A binder for this site on the holo-[acyl-carrier-protein] synthase of Canibacter must fit a surface where charged and hydrophobic side chains lie close together. Covering hydrophobic groups is generally favorable, but burying a charge costs energy unless a partner replaces the water it loses.

Target sequence: MIYGIGCDVVDIDRFAAKLAAHPGLLPRLFTPAEQQLPARSLAARFAAKEAVIKALGGSTIKNQNDSYDLSWHDLEVLPTQGQRPQFTATAGLRRALQLSAVAKLHLSLSHDGNIAQAYVVAERSEEGQ

Starting antibody Fv: VH: EVQLQQSGADLVKPGASVKLSCTASGFDLGEYDIHWVKQRPEQGLEWIGRIFAVFDDTKYDPKFQGKATITTDTSSNTAYLQLSSLTSEDTAVYYCASEGFYRDFYMAYWGQGTSVTVSS VL: DIQMTQSPASLSASVGETVTITCRASGNIFYSLAWYQQKQGKSPQLLVYSASNLADGVPSRFSGSGSGTQYSLKINSLQPEDFGSYYCQHASRNLSTFGGGTKLEIK

Folding the sequences together gives this model.
Amino acid sequence: MIYGIGCDVVDIDRFAAKLAAHPGLLPRLFTPAEQQLPARSLAARFAAKEAVIKALGGSTIKNQNDSYDLSWHDLEVLPTQGQRPQFTATAGLRRALQLSAVAKLHLSLSHDGNIAQAYVVAERSEEGQ
Amino acid sequence: EVQLQQSGADLVKPGASVKLSCTASGFDLGEYDIHWVKQRPEQGLEWIGRIFAVFDDTKYDPKFQGKATITTDTSSNTAYLQLSSLTSEDTAVYYCASEGFYRDFYMAYWGQGTSVTVSS
Amino acid sequence: DIQMTQSPASLSASVGETVTITCRASGNIFYSLAWYQQKQGKSPQLLVYSASNLADGVPSRFSGSGSGTQYSLKINSLQPEDFGSYYCQHASRNLSTFGGGTKLEIK
């Protein structure tokens, strides 16, 4: 079952200009592994991070009393050998998924012209159905 | 060196507004969250809110929604806190703070505080 | 929303004593807990981040510990400069909250 859906759109050149104007932004938003990617790929990863936050209903994940804030680094997106880019199973992301009862995240990235787009579907945990 | 320099003390009348400033040196305030914290006389710390200037991303404690407005001017490396419709409950010291190079939302660097006194 | 309950509200101790201040969160905050020291008439200063990591320049007589909902700041062998107020914080980008504070006074 679908828990939530999120999408986000990023202007590649405008995003690259922000990174150039604010050098500290790169390590703030991206892990060391992500920082190795070109600006076009970084724009897509930022769109993915925004999209998953929307799919989860916000960056603060709650379950009754418990609370976990997702960081930008928790939402790492890396290329997978022979497969499309995916969210890395970071400790923080796993914690957030456990709190929200989300079993799986599906990510799709697309480019057209100067636009990067990300789509995320959060799949709810199955309970022996 | 990282420093946050705040504007001087203000004495204001009830119902007025005040705008406090916090100027950063040694870092680009657009790259980090800038937080505002209230401390009433002989009382504890209250988080007002924060701004991530590059994306115009603000958050407020619901208690301060409508009371406080956080803005920035990145050309002058300055953050602002505007307080509206002042009452005696707004008499306090107001701090700005930043996580600096500490990630995960901790306030590593603090301004010296600005005293606001609301009196008739 | 997370509520932070800090205890005790005040504490008297002598130089050389060991004291512990506690902070309880209304739910699990997964080590997103900081401790601050505020001396009279001064700004707060970060002591501990991520529950147990000392900030730069903080003496090793300070230590933070805890998990889940229960966290503590321990000060070994109190020094004259350690008297003042202490605050815990649930560190959140979207709704940060402070404990009520502990005033540590010289006996």

The prefixes H: and L: mark the antibody's heavy and light chains, and target residues carry no prefix. Numbering runs sequentially along each chain. All structures here are computer models, and binding effects are predicted from them rather than measured.

## Design 1

With H:F55Y, L:F30G and L:R93Q, predicted binding weakens sharply relative to the starting antibody, which remains the current lead.

In the lead, H:F55 in CDR-H2 rests against L25, L29 and F46, while L:F30 in CDR-L1 lies against D66, S67, Y68, R95 and L99. L:R93 in CDR-L3 hydrogen-bonds through its backbone to D69 but sits near R28, another positive charge. The variant cannot be placed reliably on the target. Losing the L:F30 ring is a plausible cost, though no replacement is tested alone.

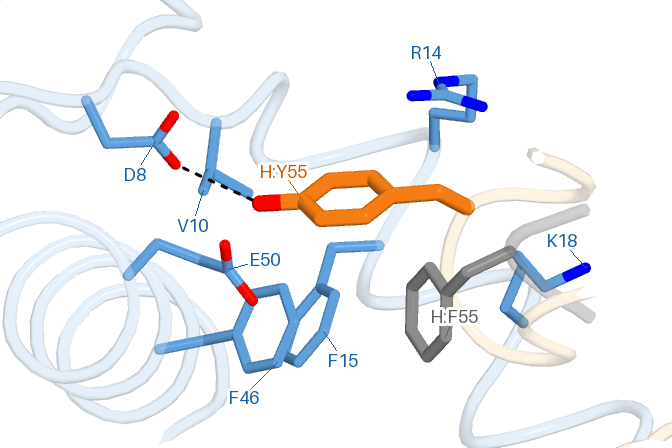
H:F55Y is shown with the old side chain in gray, the new in orange, and target residues D8, V10, R14, F15, K18, F46 and E50 in blue. Throughout, dashed lines are the polar contacts of just the one model drawn; the text counts only contacts that most of the models share.

## Design 2

Against the target, H:E31Y with H:E99Q makes for a much worse predicted binder than the current lead.

H:E31 in CDR-H1 contacts H22 and forms hydrogen bonds with G24 and R28, while H:E99 in CDR-H3 makes a salt bridge to R28. Removing two negative charges near this arginine may be costly, but there is no dependable model of the new contacts.

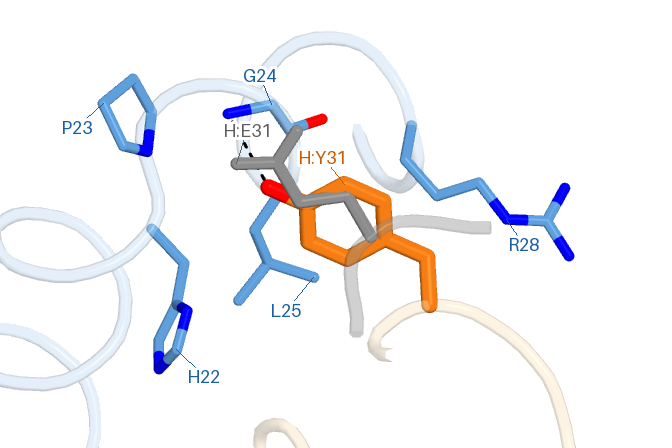
H:E31Y is shown with target residues H22, P23, G24, L25 and R28.

## Design 3

For H:G30A, the prediction is improved binding, and this design becomes the current lead.

The CDR-H1 glycine has no consistent contact, whereas alanine just brushes H22. Its methyl group may add a little packing, and may also restrict a flexible backbone.

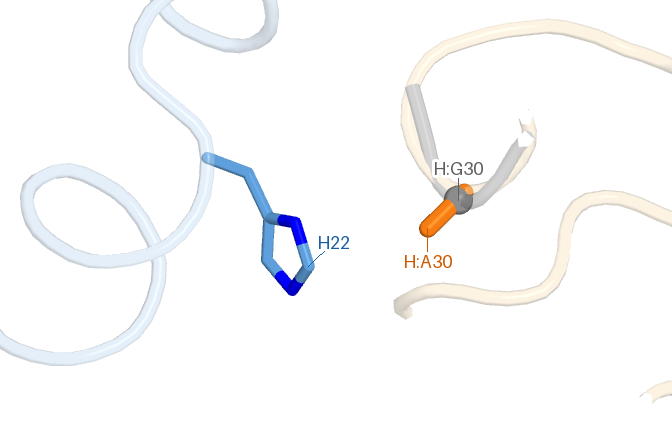
H:G30A is shown with target residue H22.

## Design 4

H:E99A yields a binder expected to grip the target less firmly than the current lead.

Alanine gives up the salt bridge to R28 and finds no other partner. Fuller contact between H:A30 and H22 does not make up the difference, which suggests that the carboxylate at H:99 is valuable.

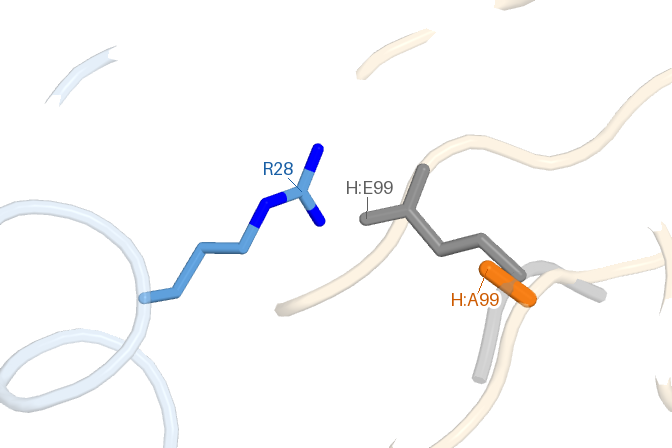
H:E99A is shown with target residue R28.

## Design 5

H:E99D, H:F101I and H:D104P, all in CDR-H3, are predicted to give a better binder than the current lead. All three are carried forward.

Aspartate is shorter than glutamate but preserves the salt bridge from H:99 to R28. H:I101 settles against P27 and R28, where phenylalanine makes no lasting contact. Proline at H:104 surrenders another salt bridge to R28 and only grazes S71. New packing and a stiffer loop may outweigh that loss, although the contributions cannot be separated.

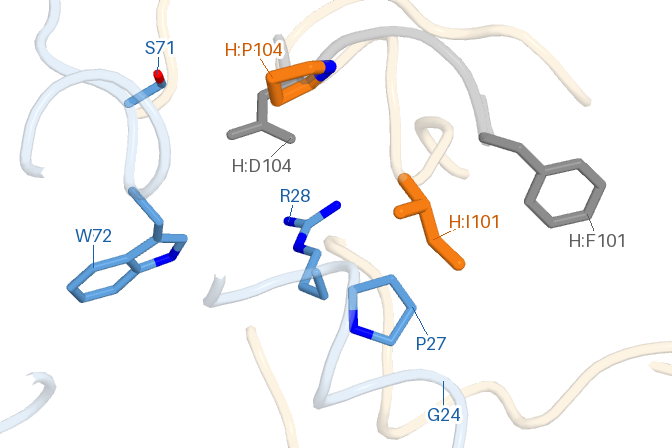
H:F101I and H:D104P are shown with target residues G24, P27, R28, S71 and W72.

## Design 6

The pair L:G27N and L:R93Q is computed to underperform the current lead by a wide margin.

L:G27 in CDR-L1 lightly contacts N65 and D66, and the L:R93 backbone bonds to D69. Neither new residue engages the target consistently. H:F105 also loses its contacts with D69 and S71, and framework residue L:D1 loses its salt bridge to K62. Any relief of repulsion near R28 appears to be outweighed by this wider disruption.

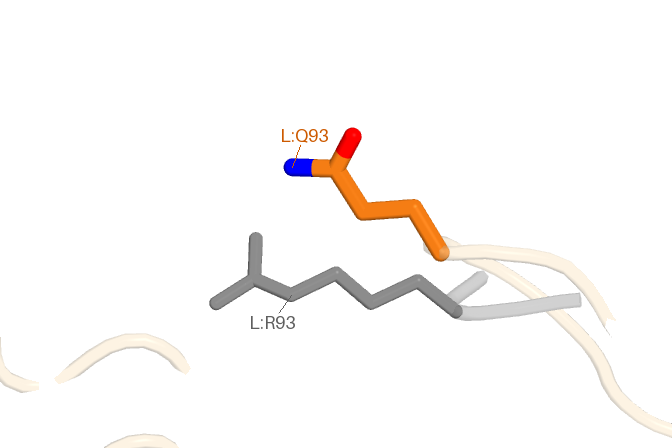
L:R93Q is shown with the old binder laid onto the new pose and no target residue close enough to draw.

## Design 7

With H:D28Q, H:F55V and H:I101N, predicted binding falls far below that of the current lead.

In the lead, H:D28 in CDR-H1 hydrogen-bonds to H22, H:F55 meets K18, L29 and F46, and H:I101 covers P27 and R28. No trustworthy pose emerges for the variant. Shrinking one hydrophobic side chain and making another polar could weaken packing on the target's helices.

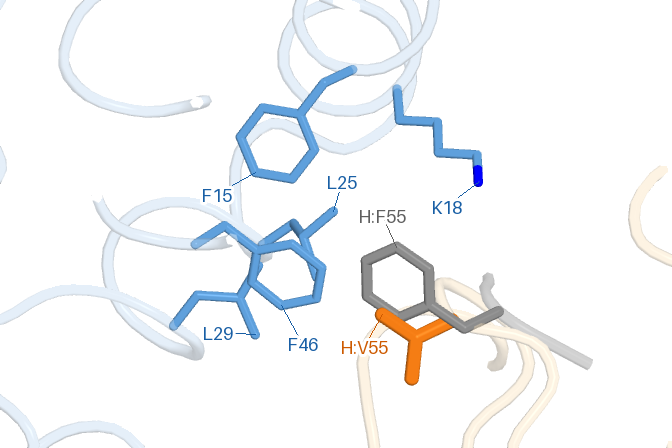
H:F55V is shown with target residues F15, K18, L25, L29 and F46, with the variant laid onto the earlier design's pose.

## Design 8

L:F30K with L:S92Y makes for a far worse predicted binder than the current lead.

Lysine replaces the L:F30 ring with a positive charge near R95. Tyrosine adds bulk in CDR-L3 where the small L:S92 hydrogen-bonds to D69. Repulsion and crowding are both plausible, but the variant's placement is too uncertain to confirm either.

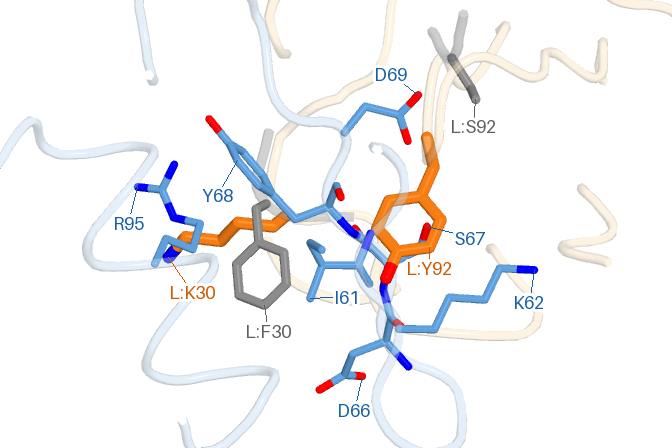
L:F30K and L:S92Y are shown with target residues including D66, S67, Y68, D69 and R95, with the variant laid onto the earlier design's pose.

## Design 9

For H:D28H, L:F30Y and L:H90L, the prediction is greatly weakened binding relative to the current lead.

Histidine at H:28 loses the hydrogen bond to H22, and leucine at L:90 in CDR-L3 loses a glancing contact with S67. L:Y30 still lies against Y68, R95 and L99, and forms hydrogen bonds with D66 and R95. Because it stays engaged, suspicion falls on the other two replacements, though neither is isolated.

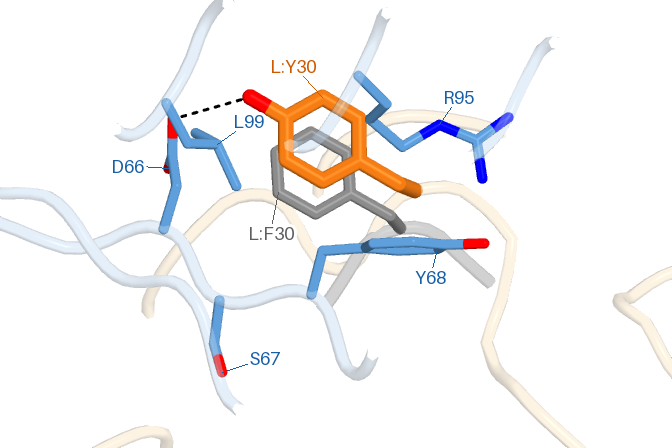
L:F30Y is shown with target residues D66, S67, Y68, R95 and L99.

## Design 10

H:G100E and H:F105N, both in CDR-H3, yield a binder expected to hold the target more firmly, and it becomes the current lead.

The backbone hydrogen bond from H:G100 to R28 gives way to marginal contact, and H:N105 does not retain phenylalanine's packing against D69 and S71. These contacts do not explain the gain. Extra negative charge near R28 might help, but H:E100 forms no salt bridge in the model.

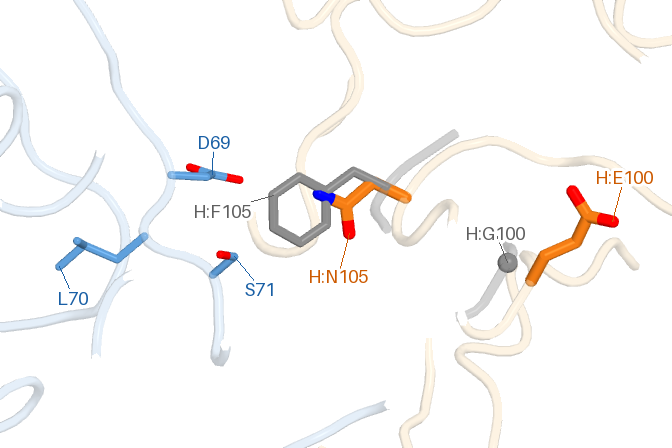
H:F105N and H:G100E are shown with target residues D69, L70 and S71.

## Design 11

H:F52G in CDR-H2 is predicted to give a poorer binder than the current lead.

The ring lies against L25 and R28, and glycine replaces neither contact. Neighbors readjust: H:E31 reaches L25, H:A53 reaches R28 and H:V54 reaches L29, but H:V54 loses its packing against K18 and L25, and H:F55 leaves L25. The ring probably both covers the helix and helps position its own loop.

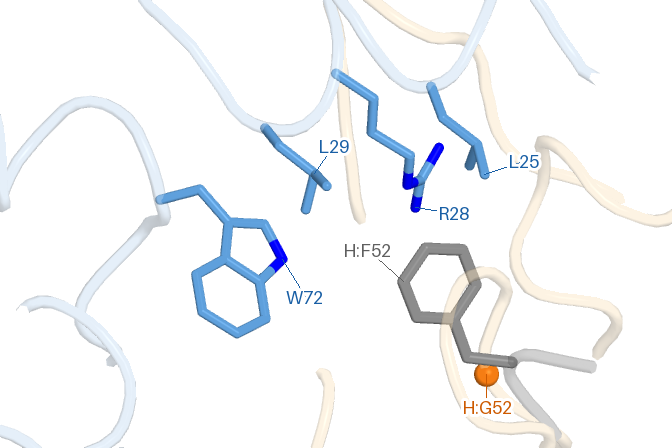
H:F52G is shown with target residues L25, R28, L29 and W72.

## Design 12

The single replacement L:F30D is computed to underperform the current lead.

Aspartate trades the ring's broad packing for a salt bridge to R95. Nearby, L:N28 rearranges its hydrogen bonds around N65 and D66, and L:R93 loses its bond to D69. A charge pair seems a poor substitute for covering this patch, perhaps because both charges must shed water.

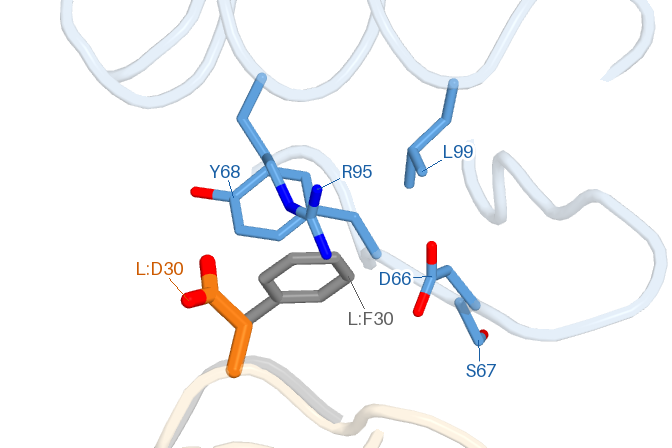
L:F30D is shown with target residues D66, S67, Y68, R95 and L99.

## Design 13

With H:V54M and L:F30Y, predicted binding holds about steady, and the current lead is kept.

Methionine in CDR-H2 retains valine's contacts with K18 and L25 and also reaches H22, while H:F55 loses touch with L25. Tyrosine keeps phenylalanine's packing partners except D66. Both replacements appear tolerated, although opposing effects could be cancelling.

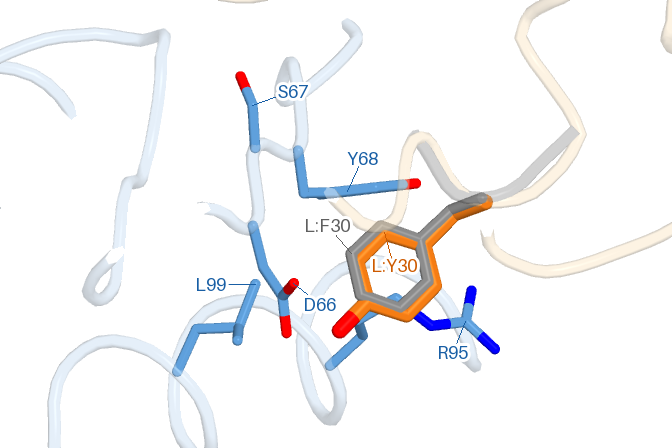
L:F30Y is shown with target residues D66, S67, Y68, R95 and L99.

## Design 14

Against the target, H:I101V, L:F30Y and L:S92D make for a much worse predicted binder than the current lead.

Valine loses isoleucine's contacts with G24, P27 and R28, and aspartate loses serine's hydrogen bond to D69. L:Y30 now lies against K62, away from its usual patch. Since tyrosine fits that patch in other designs, repulsion between L:D92 and D69, or the shorter side chain at H:101, may be shifting the interface.

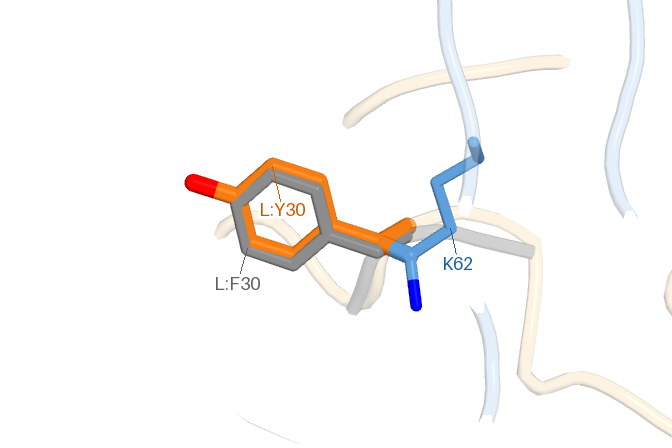
L:F30Y is shown with target residue K62, with the old binder laid onto the new pose.

## The resulting interface

Design 10 is the best overall, with a confidently modelled interface and far better predicted binding than the starting antibody. It carries H:G30A, H:E99D, H:G100E, H:F101I, H:D104P and H:F105N.

Final sequence: VH: EVQLQQSGADLVKPGASVKLSCTASGFDLAEYDIHWVKQRPEQGLEWIGRIFAVFDDTKYDPKFQGKATITTDTSSNTAYLQLSSLTSEDTAVYYCASDEIYRPNYMAYWGQGTSVTVSS VL: DIQMTQSPASLSASVGETVTITCRASGNIFYSLAWYQQKQGKSPQLLVYSASNLADGVPSRFSGSGSGTQYSLKINSLQPEDFGSYYCQHASRNLSTFGGGTKLEIK

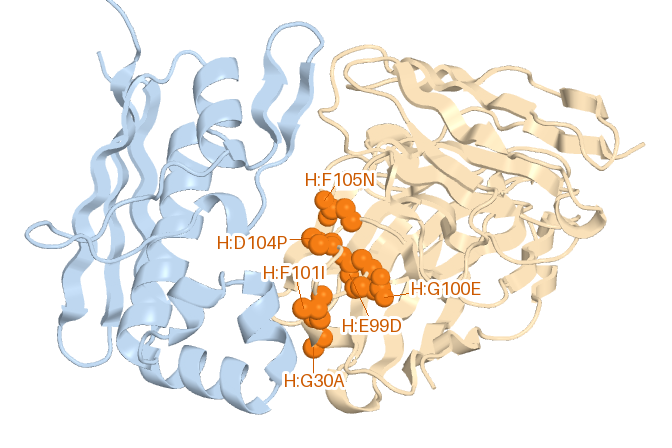
The final complex is shown with the target in pale blue, the binder in pale orange, and side chains that differ from the start as orange spheres.

The predictions favor a heavy chain that surrounds R28 with both negative charge and hydrophobic packing. H:D33 and an acid at H:99 supply salt bridges, while H:F52 and H:I101 lie against the arginine. H:F55 covers the hydrophobic patch of F15, L25, L29 and F46. Near H22, alanine is preferred to glycine at H:30, flanked by the hydrogen-bonding H:D28 and H:E31.

On the light chain, they favor an aromatic ring at L:30 against Y68, R95 and L99, with the small, polar L:S92 and the L:R93 backbone bonded to D69.

The clearest changes to avoid are removing the acid at H:99 or the rings at H:52 and L:30, since each weakens predicted binding on its own. Bulk or negative charge at L:92, glutamine at L:93, and smaller or polar residues at H:101 also look unfavorable, though that evidence comes only from combined replacements.